# Varying a minibinder against a DUF4251 domain

The surface covered by this binder is an exposed stretch of beta strand, with its neighbouring loops, on a DUF4251 domain-containing protein from a Flavobacteriales bacterium. Every structure and every effect on binding described here was predicted by computation, not measured.

Target sequence: MIKKLGIFSLILAGLFVFNYEGQAQCKTFTKKKCIGELSDYNSNGQYNGAVMFEGEEATLMQTFYSGQKYRLFICAQPSIEGLFFEVKDYRNTLLYTSEGTGSNMFDFDVESTQQLKIRIVVPDGGSGSQIKKNGCVSVLVGFKE

Starting binder, 68 residues: QEDFYSKNTLKILKGKDGSVLRVYKKDGKLYIMRYENGLYIRPKNPLTEKEVEKKIKEFQRLQQEQQQ

Co-folded model of the target and the binder:
Amino acid sequence: MIKKLGIFSLILAGLFVFNYEGQAQCKTFTKKKCIGELSDYNSNGQYNGAVMFEGEEATLMQTFYSGQKYRLFICAQPSIEGLFFEVKDYRNTLLYTSEGTGSNMFDFDVESTQQLKIRIVVPDGGSGSQIKKNGCVSVLVGFKE
Amino acid sequence: QEDFYSKNTLKILKGKDGSVLRVYKKDGKLYIMRYENGLYIRPKNPLTEKEVEKKIKEFQRLQQEQQQ
């Protein structure tokens, strides 16, 4: 009896260690809070998420195929404020920006198969703030015919 | 781009999950780039040495927590 209780306690301590894996936290956030926003768009099965801080930017390179409809959704925890994104082609031509639109979702059709650069920007939180807010940010790409 | 990083990289840390933290200089200023789950993440502004040290310690702490 006592030996089994000691083993059980050690197993519980091991479970607490899993709670500190930042990648597992953002994966769970993506599954629970983000994937549903793809609606009738099919997930491409990729997990592209991380913890981002105020004043950081991220880049994802993604191939988009002609003949499909896409939903691009940048999903972030509420602690992330003012997030916007841009879509650029390989020549750095700006194709879309969410800045000023109030939306983190962009639905589009692709005329020719190409690789696009998705740039995600988390603005700095203000002058002289010593505490940088952070939270999970996940980039979701859904597709359909 | 690879030639720039090979010549200007001060430190590279690699995690068991495939994440990477790279410290580099550009125009005499310190920067960090992280790679995580297909995302290349970097601050828009240069960092102080103390800020870089804080980021390195945070990355190392997360890797040690994954080993437990």
């Amino acid at each position: 009896m006592i030996k089994k209780l000691g083993i059980f306690s050690l197993i519980l301590a091991g479970l607490f260690v899993f709670n500190y894996e930042g990648q597992a936290q953002c994966k769970t956030f993506t599954k629970k809070k983000c994937i549903g926003e793809l609606s009738d768009y099919n997930s491409n099965g990729q997990y592209n998420g991380a913890v981002m801080f105020e004043g950081e930017e991220a880049t994802l390179m993604q191939t988009f195929y002609s003949g499909q409809k896409y939903r691009l959704f940048i999903c972030a925890q509420p602690s992330i404020e003012g997030l916007f994104f841009e879509v650029k082609d390989y020549r750095n031509t700006l194709l879309y920006t969410s800045e000023g639109t109030g939306s983190n979702m962009f639905d589009f059709d692709v005329e020719s198969t190409q690789q696009l650069k998705i740039r995600i920007v988390v603005p700095d939180g203000g002058s002289g703030s010593q505490i940088k807010k952070n939270g999970c940010v996940s980039v979701l790409v859904g597709f359909k015919e | 781009q690879e030639d720039f990083y090979s010549k200007n990289t001060l430190k590279i840390l690699k995690g068991k999950d495939g994440s990477v933290l790279r410290v580099y200089k550009k125009d005499g200023k310190l920067y960090i780039m992280r790679y995580e789950n297909g995302l290349y993440i970097r601050p828009k502004n240069p960092l102080t040495e103390k800020e870089v040290e804080k980021k390195i310690k945070e990355f190392q702490r997360l890797q040690q927590e994954q080993q437990q």

The binder's fourth strand and the loop after it made backbone hydrogen bonds to target G55, E57 and T59. Its third strand and the intervening turn reached target Y47 through V51, and a helix completed the chain. Each variant was built on the baseline, the best design up to that point, and all swaps were in the binder.

## 1. L39->G

L39, on the fourth strand, packed against target N48, G49 and L60. The modelled interface after L39->G was much less stable. Glycine only grazed target T59 and L60, the binder shifted, and its N37 lost contacts with target Y47 and N48. Despite new packing elsewhere, the leucine had probably been needed to seat this end of the strand.

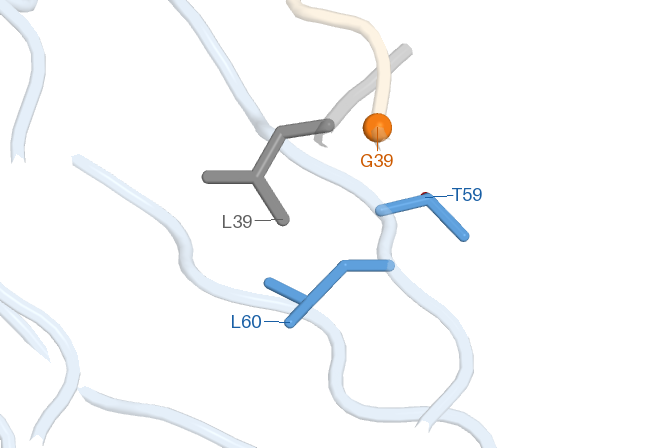
L39->G near target T59 and L60, with the old binder laid onto the new pose; in the close-ups, old side chains are gray, new ones orange and target residues blue. In every panel, a dashed line is a polar contact in that particular model; the text counts only contacts that most of the models share.

## 2. P43->S

P43, also on the fourth strand, brushed target G55 and E56. With P43->S, predicted affinity held steady. Serine made the same glancing contact, and a new hydrogen bond from binder N45 to target D124 brought no evident benefit.

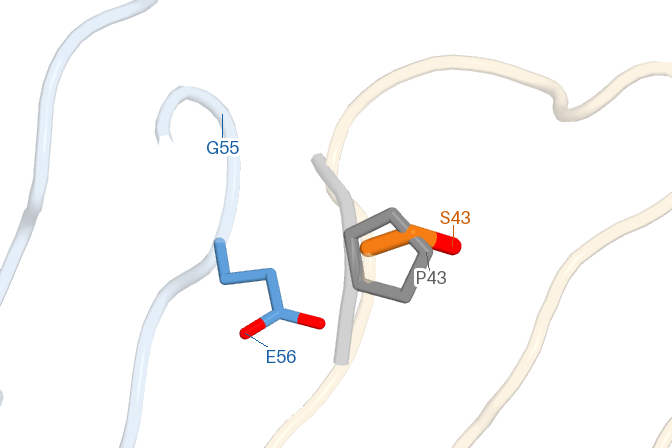
P43->S beside target G55 and E56.

## 3. G38->I and E65->F

G38, in the turn, lightly touched target N48, T59 and L60, while helix residue E65 had no lasting contact. With this pair, computed binding got worse. I38 packed on target N48 and L60, but binder N37 and L39 lost contacts with that same N48. F65 found no partner. A branched side chain may have strained the turn, although neither swap was tested alone.

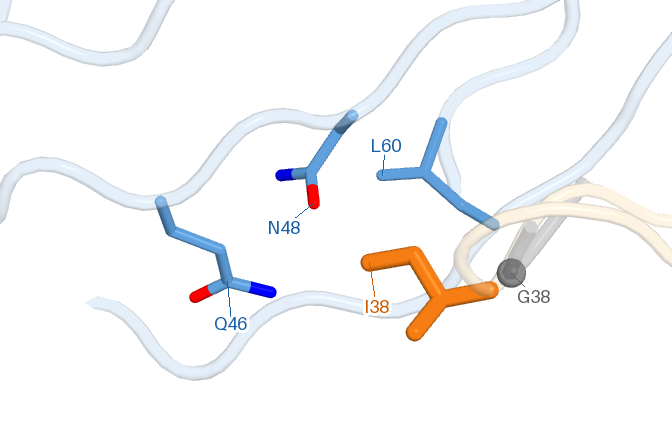
G38->I with target Q46, N48 and L60.

## 4. E65->W

The same unengaged helix glutamate became tryptophan. Against the baseline, the E65->W variant was predicted to bind about equally well. The ring merely skimmed target G22, presumably burying too little surface to matter.

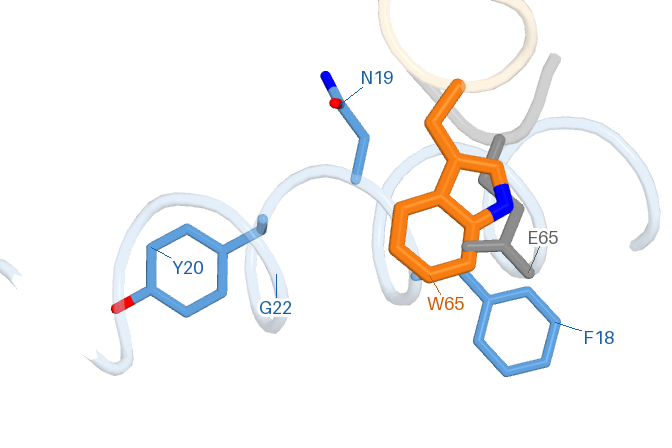
E65->W near target F18, N19, Y20 and G22.

## 5. Y40->I

Y40, on the fourth strand, paired through its backbone with target T59. By the model's reckoning, Y40->I bound about as well as the baseline. Isoleucine suits a strand and kept the hydrogen bond, so the main chain appeared to do the work here.

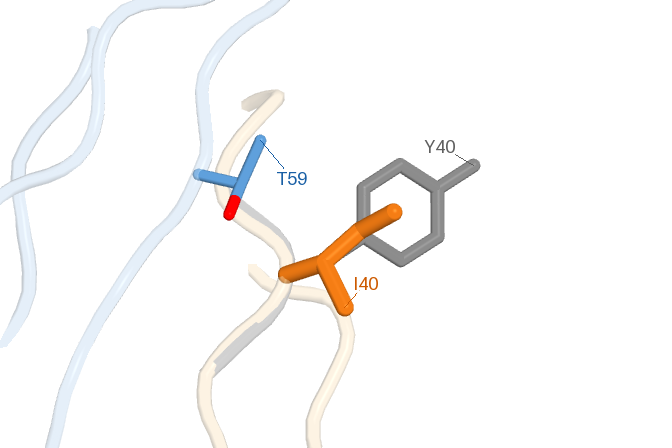
Y40->I opposite target T59.

## 6. N37->T and K44->H

In the turn, N37 packed on target Y47 and hydrogen-bonded to N48 and G49. Loop residue K44 paired with the backbone of target G55 and lay near the like-charged R119. When both swaps were introduced, the predicted complex was essentially no different. Threonine preserved the turn's bonds. Histidine kept the pairing, removed the charge opposition and added contacts along target G55 to E57, without a net gain. The baseline was still the starting design.

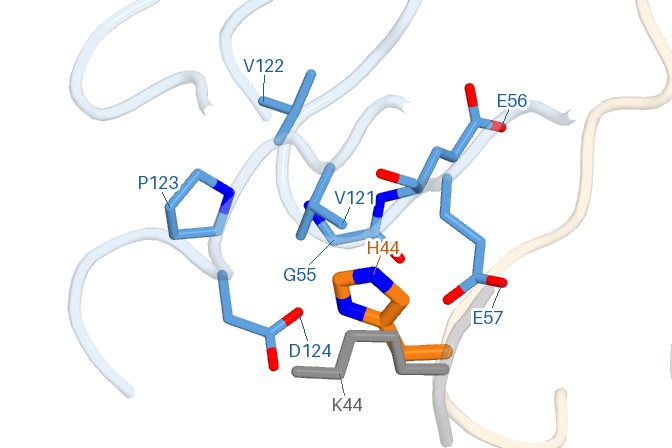
K44->H with target G55 to E57 and V121 to D124.

## 7. K54->Q and E58->V

On the helix, K54 had no persistent contact and E58 only grazed target F53. The interface after these swaps was predicted to be more stable, and both were carried into the baseline. Q54 packed on target F53 and I131 and hydrogen-bonded to the backbone of K132, while V58 also packed on F53. Binder K50 now reached target Q130, and binder E51 formed a salt bridge with K132. Uncharged side chains probably let the helix settle over the exposed phenylalanine, though the credit belongs to the pair.

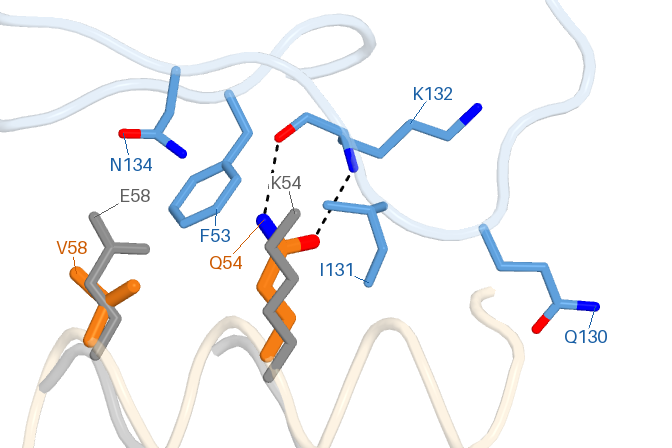
K54->Q and E58->V with target F53, Q130, I131, K132 and N134, the old binder laid onto the new pose.

## 8. N37->S and R42->E

N37 now also hydrogen-bonded to target Q23. R42, on the fourth strand, held target E57 by both backbone pairing and a salt bridge. With the binder carrying both swaps, expected affinity stayed level. Serine lost Q23 but retained the bonds to target N48 and G49, and glutamate kept only the backbone pairing. Even charge reversal was tolerated, suggesting that the salt bridge contributed little.

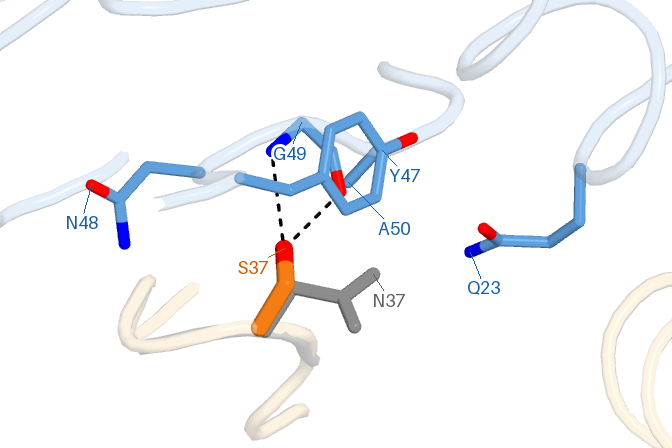
N37->S with target Q23 and Y47 to A50.

## 9. K55->L

Helix residue K55 packed on target F53 and formed a salt bridge with E56. As for K55->L, modelled binding got worse. The binder moved, leucine only brushed target F8 and L12, and binder E51 stopped packing on target K132. Lysine probably suited this spot because its aliphatic stem could lie on the ring while its charged tip reached the acid.

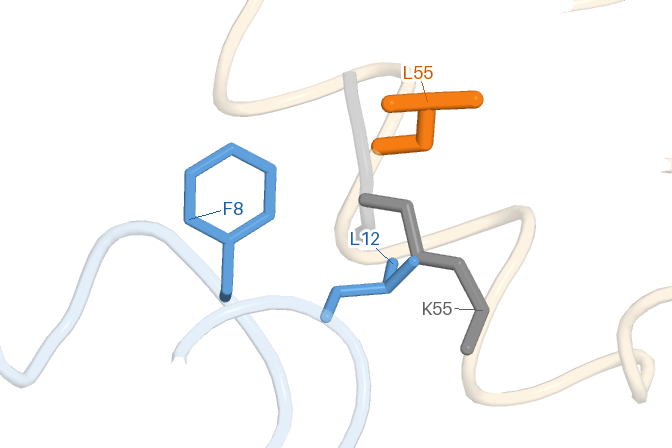
K55->L near target F8 and L12, the old binder laid onto the new pose.

## 10. N37->G and R61->K

N37 contacted target Q23 and Y47 to G49, and helix residue R61 made a salt bridge with target E21. Versus the baseline, this variant was predicted to be the weaker binder. Glycine kept backbone bonds to target N48 and G49 but lost Y47 and Q23. K61 held no contact despite its conserved charge, and helix packing on target Q130 and K132 disappeared. Either swap could have been responsible.

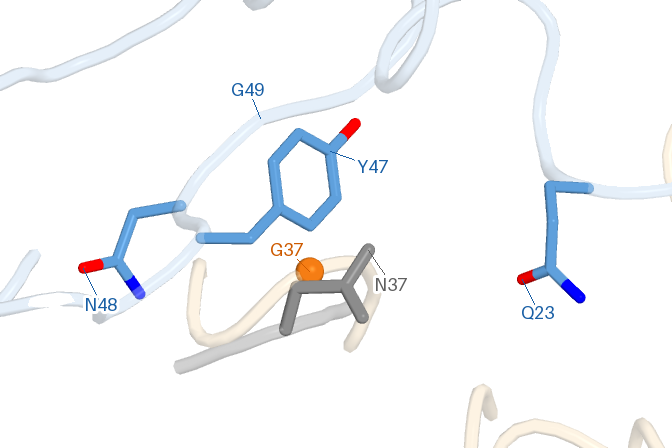
N37->G with target Q23, Y47, N48 and G49.

## 11. N37->G and K55->L

These swaps replaced the turn residue on target Y47 and the helix residue on target F53 and E56. By the model's reckoning, the variant bound less well than the baseline. G37 kept only backbone bonds, L55 had no stable partner, and the pose shifted, taking binder L39 off target L60 and binder Q54 off target F53. Since K55->L had been unfavorable alone, this said little about the glycine.

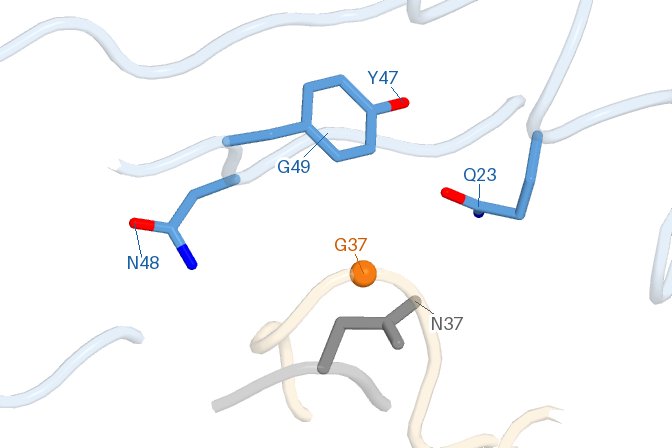
N37->G, from the variant with K55->L, beside target Q23, Y47, N48 and G49.

## 12. K44->H and R61->V

K44 paired with target G55, packed on E57 and sat near R119, while R61 bridged to target E21. When these swaps were introduced, the computed complex was weaker. Histidine again made extra contacts along target G55 to E57, but valine touched nothing consistently, and binder K50 and E51 let go of target Q130 and K132. Histidine had been tolerated earlier, so suspicion fell on losing the arginine, though that was never isolated.

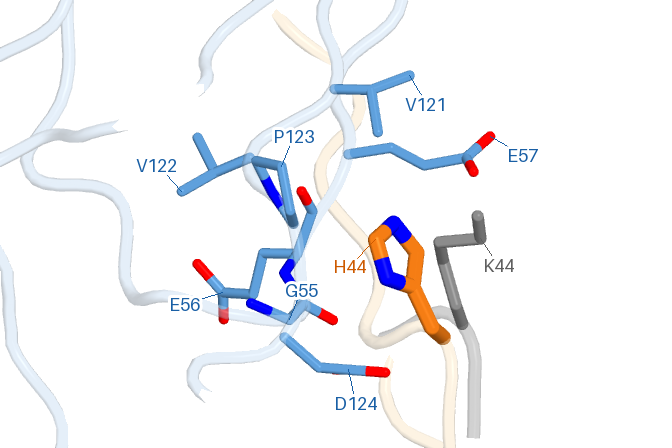
K44->H, from the variant with R61->V, beside target G55 to E57 and V121 to D124.

## 13. P43->S

This swap returned on the newer baseline, where the proline still only skirted target G55 and E56. The predicted interface was about as stable as before. Serine's contact was equally marginal, consistent with a side chain that contributed little.

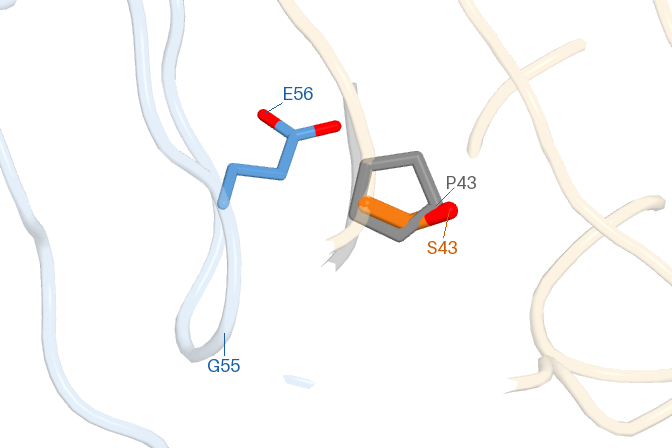
P43->S on the newer baseline, beside target G55 and E56.

## 14. E36->R

E36, on the third strand, packed on target A50 and hydrogen-bonded to Q23. With E36->R, predicted affinity fell sharply. Arginine still packed on A50 but lost the hydrogen bond, while binder L39 left target L60 and binder E51 stopped packing on target K132. Other packing appeared, and the contacts did not fully explain so large a drop. The longer, oppositely charged side chain may have unsettled the fit.

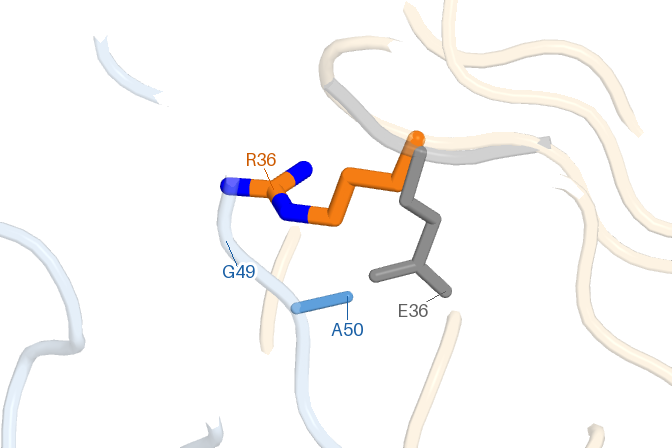
E36->R with target G49 and A50, the old binder laid onto the new pose.

## 15. L62->E

L62, farther along the helix, packed on target G22. In the case of L62->E, computed binding got better, and the swap joined the baseline. Glutamate packed on target V51 instead. Its methylenes may have covered the valine while the carboxylate stayed solvated, drawing the helix toward the target's strand, though the contact alone did not establish why.

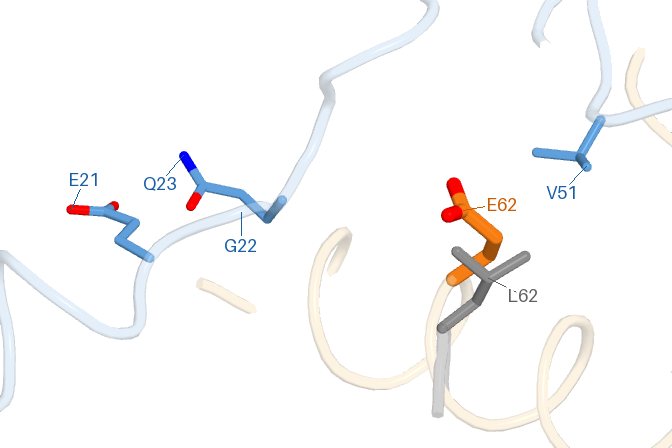
L62->E with target E21, G22, Q23 and V51.

## 16. E65->I

In this baseline, helix residue E65 packed on target Q23. By comparison, the E65->I variant was predicted to be about as good a binder. Isoleucine kept Q23 and added target A24, but packing at this rim of the site apparently counted for little.

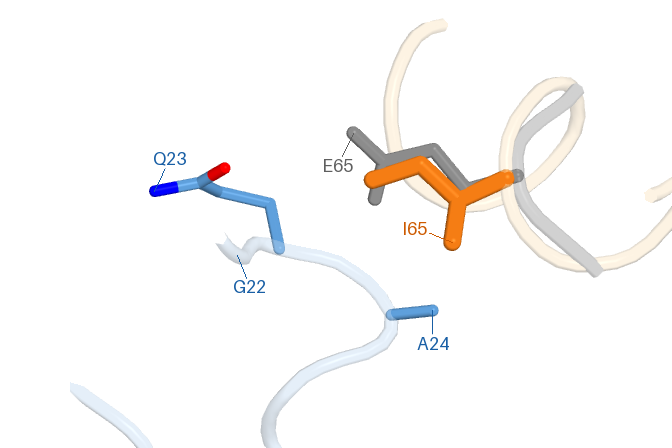
E65->I with target G22, Q23 and A24.

## 17. E65->Q

Here the glutamate resting on target Q23 became its neutral amide. By the model's reckoning, E65->Q roughly matched the baseline. Glutamine only brushed target Y20 and Q23 to Q25, so neither the charge nor the packing seemed necessary.

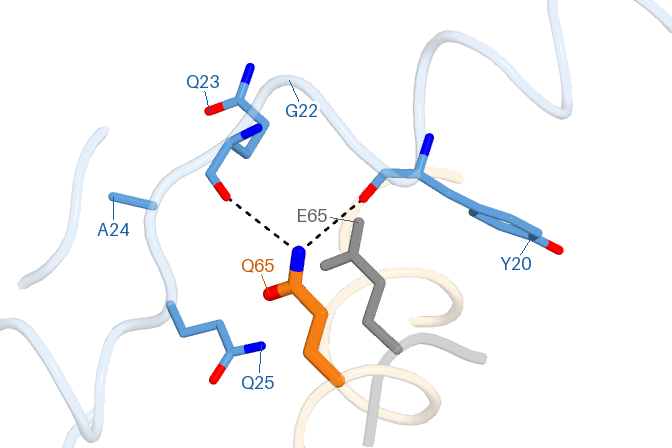
E65->Q near target Y20 and G22 to Q25.

## 18. I41->Y

I41, in the middle of the fourth strand, packed on target E56 and A58. When I41->Y was introduced, the modelled complex was weaker. Tyrosine packed on target M52 and A58, but the binder shifted and its K44 lost the backbone bond to target G55. The ring was probably too bulky to fit without disturbing the strand pairing.

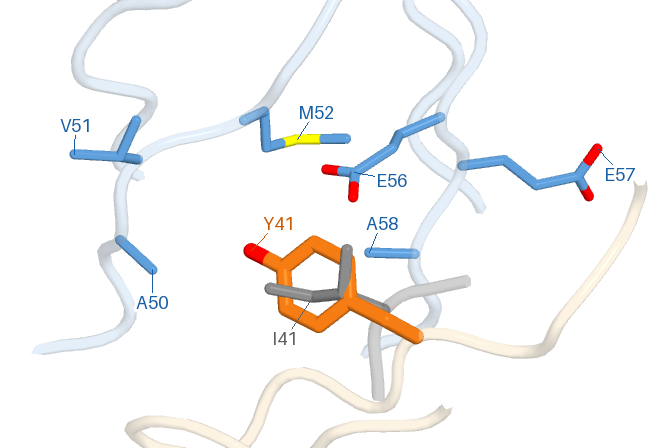
I41->Y with target A50 to M52 and E56 to A58.

## 19. Q54->W

Helix residue Q54 packed on target F53 and hydrogen-bonded to the backbone of K132. The interface after Q54->W was predicted to be less stable. Tryptophan kept F53 but lost the bond, and binder E51, K55 and V58 lost packing on target K132, F53 and V51, respectively. The large ring likely crowded its helix neighbours off the surface.

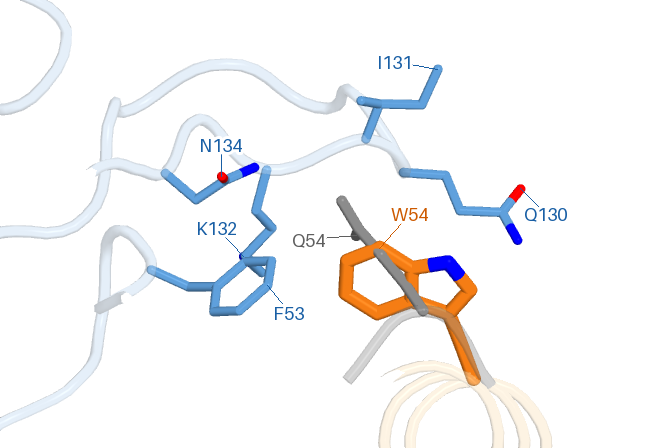
Q54->W with target F53, Q130, I131, K132 and N134.

## What the target wants from a binder

The best design was variant 15, carrying K54->Q, E58->V and L62->E. It was predicted to bind far better than the start, with a confidently modelled interface.

Final binder: QEDFYSKNTLKILKGKDGSVLRVYKKDGKLYIMRYENGLYIRPKNPLTEKEVEQKIKVFQREQQEQQQ

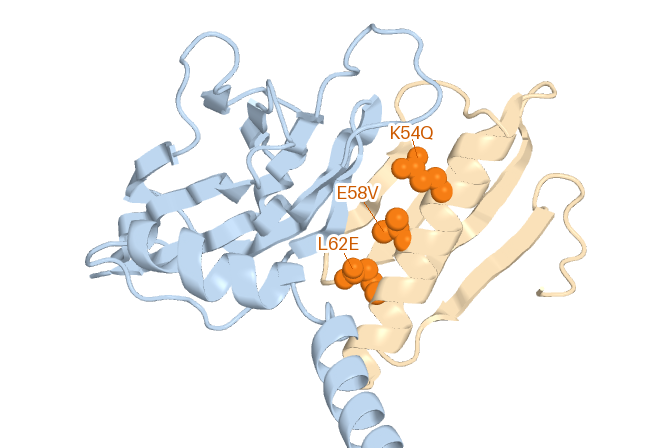
The whole final complex, with the target pale blue, the binder pale orange and side chains that differ from the start as orange spheres.

The predictions favored keeping the backbone pairing from binder positions 40, 42 and 44 to target T59, E57 and G55, where side chains had some latitude. Beside it, they favored aliphatic packing from binder L39 on target L60 and binder I41 on target A58. Binder E36 was best kept over target A50, and position 37 accepted asparagine, serine or threonine against target Y47 to G49. Binder R34 bonded to target V51 and E56 but was never varied.

The predicted gains came from the helix covering target F53 and V51. It did best with a neutral hydrogen-bonding glutamine at 54, a compact valine at 58, a lysine at 55 reaching target E56, and a glutamate at 62. Keeping binder G38 and R61 looked prudent, though both were changed only in pairs, while positions 43 and 65 seemed permissive.

The predictions argued against glycine at 39, arginine at 36, leucine at 55 and large rings at 41 or 54. Extra hydrophobic bulk brought no advantage by itself, and new contacts did not pay when the strand or helix lost its seating.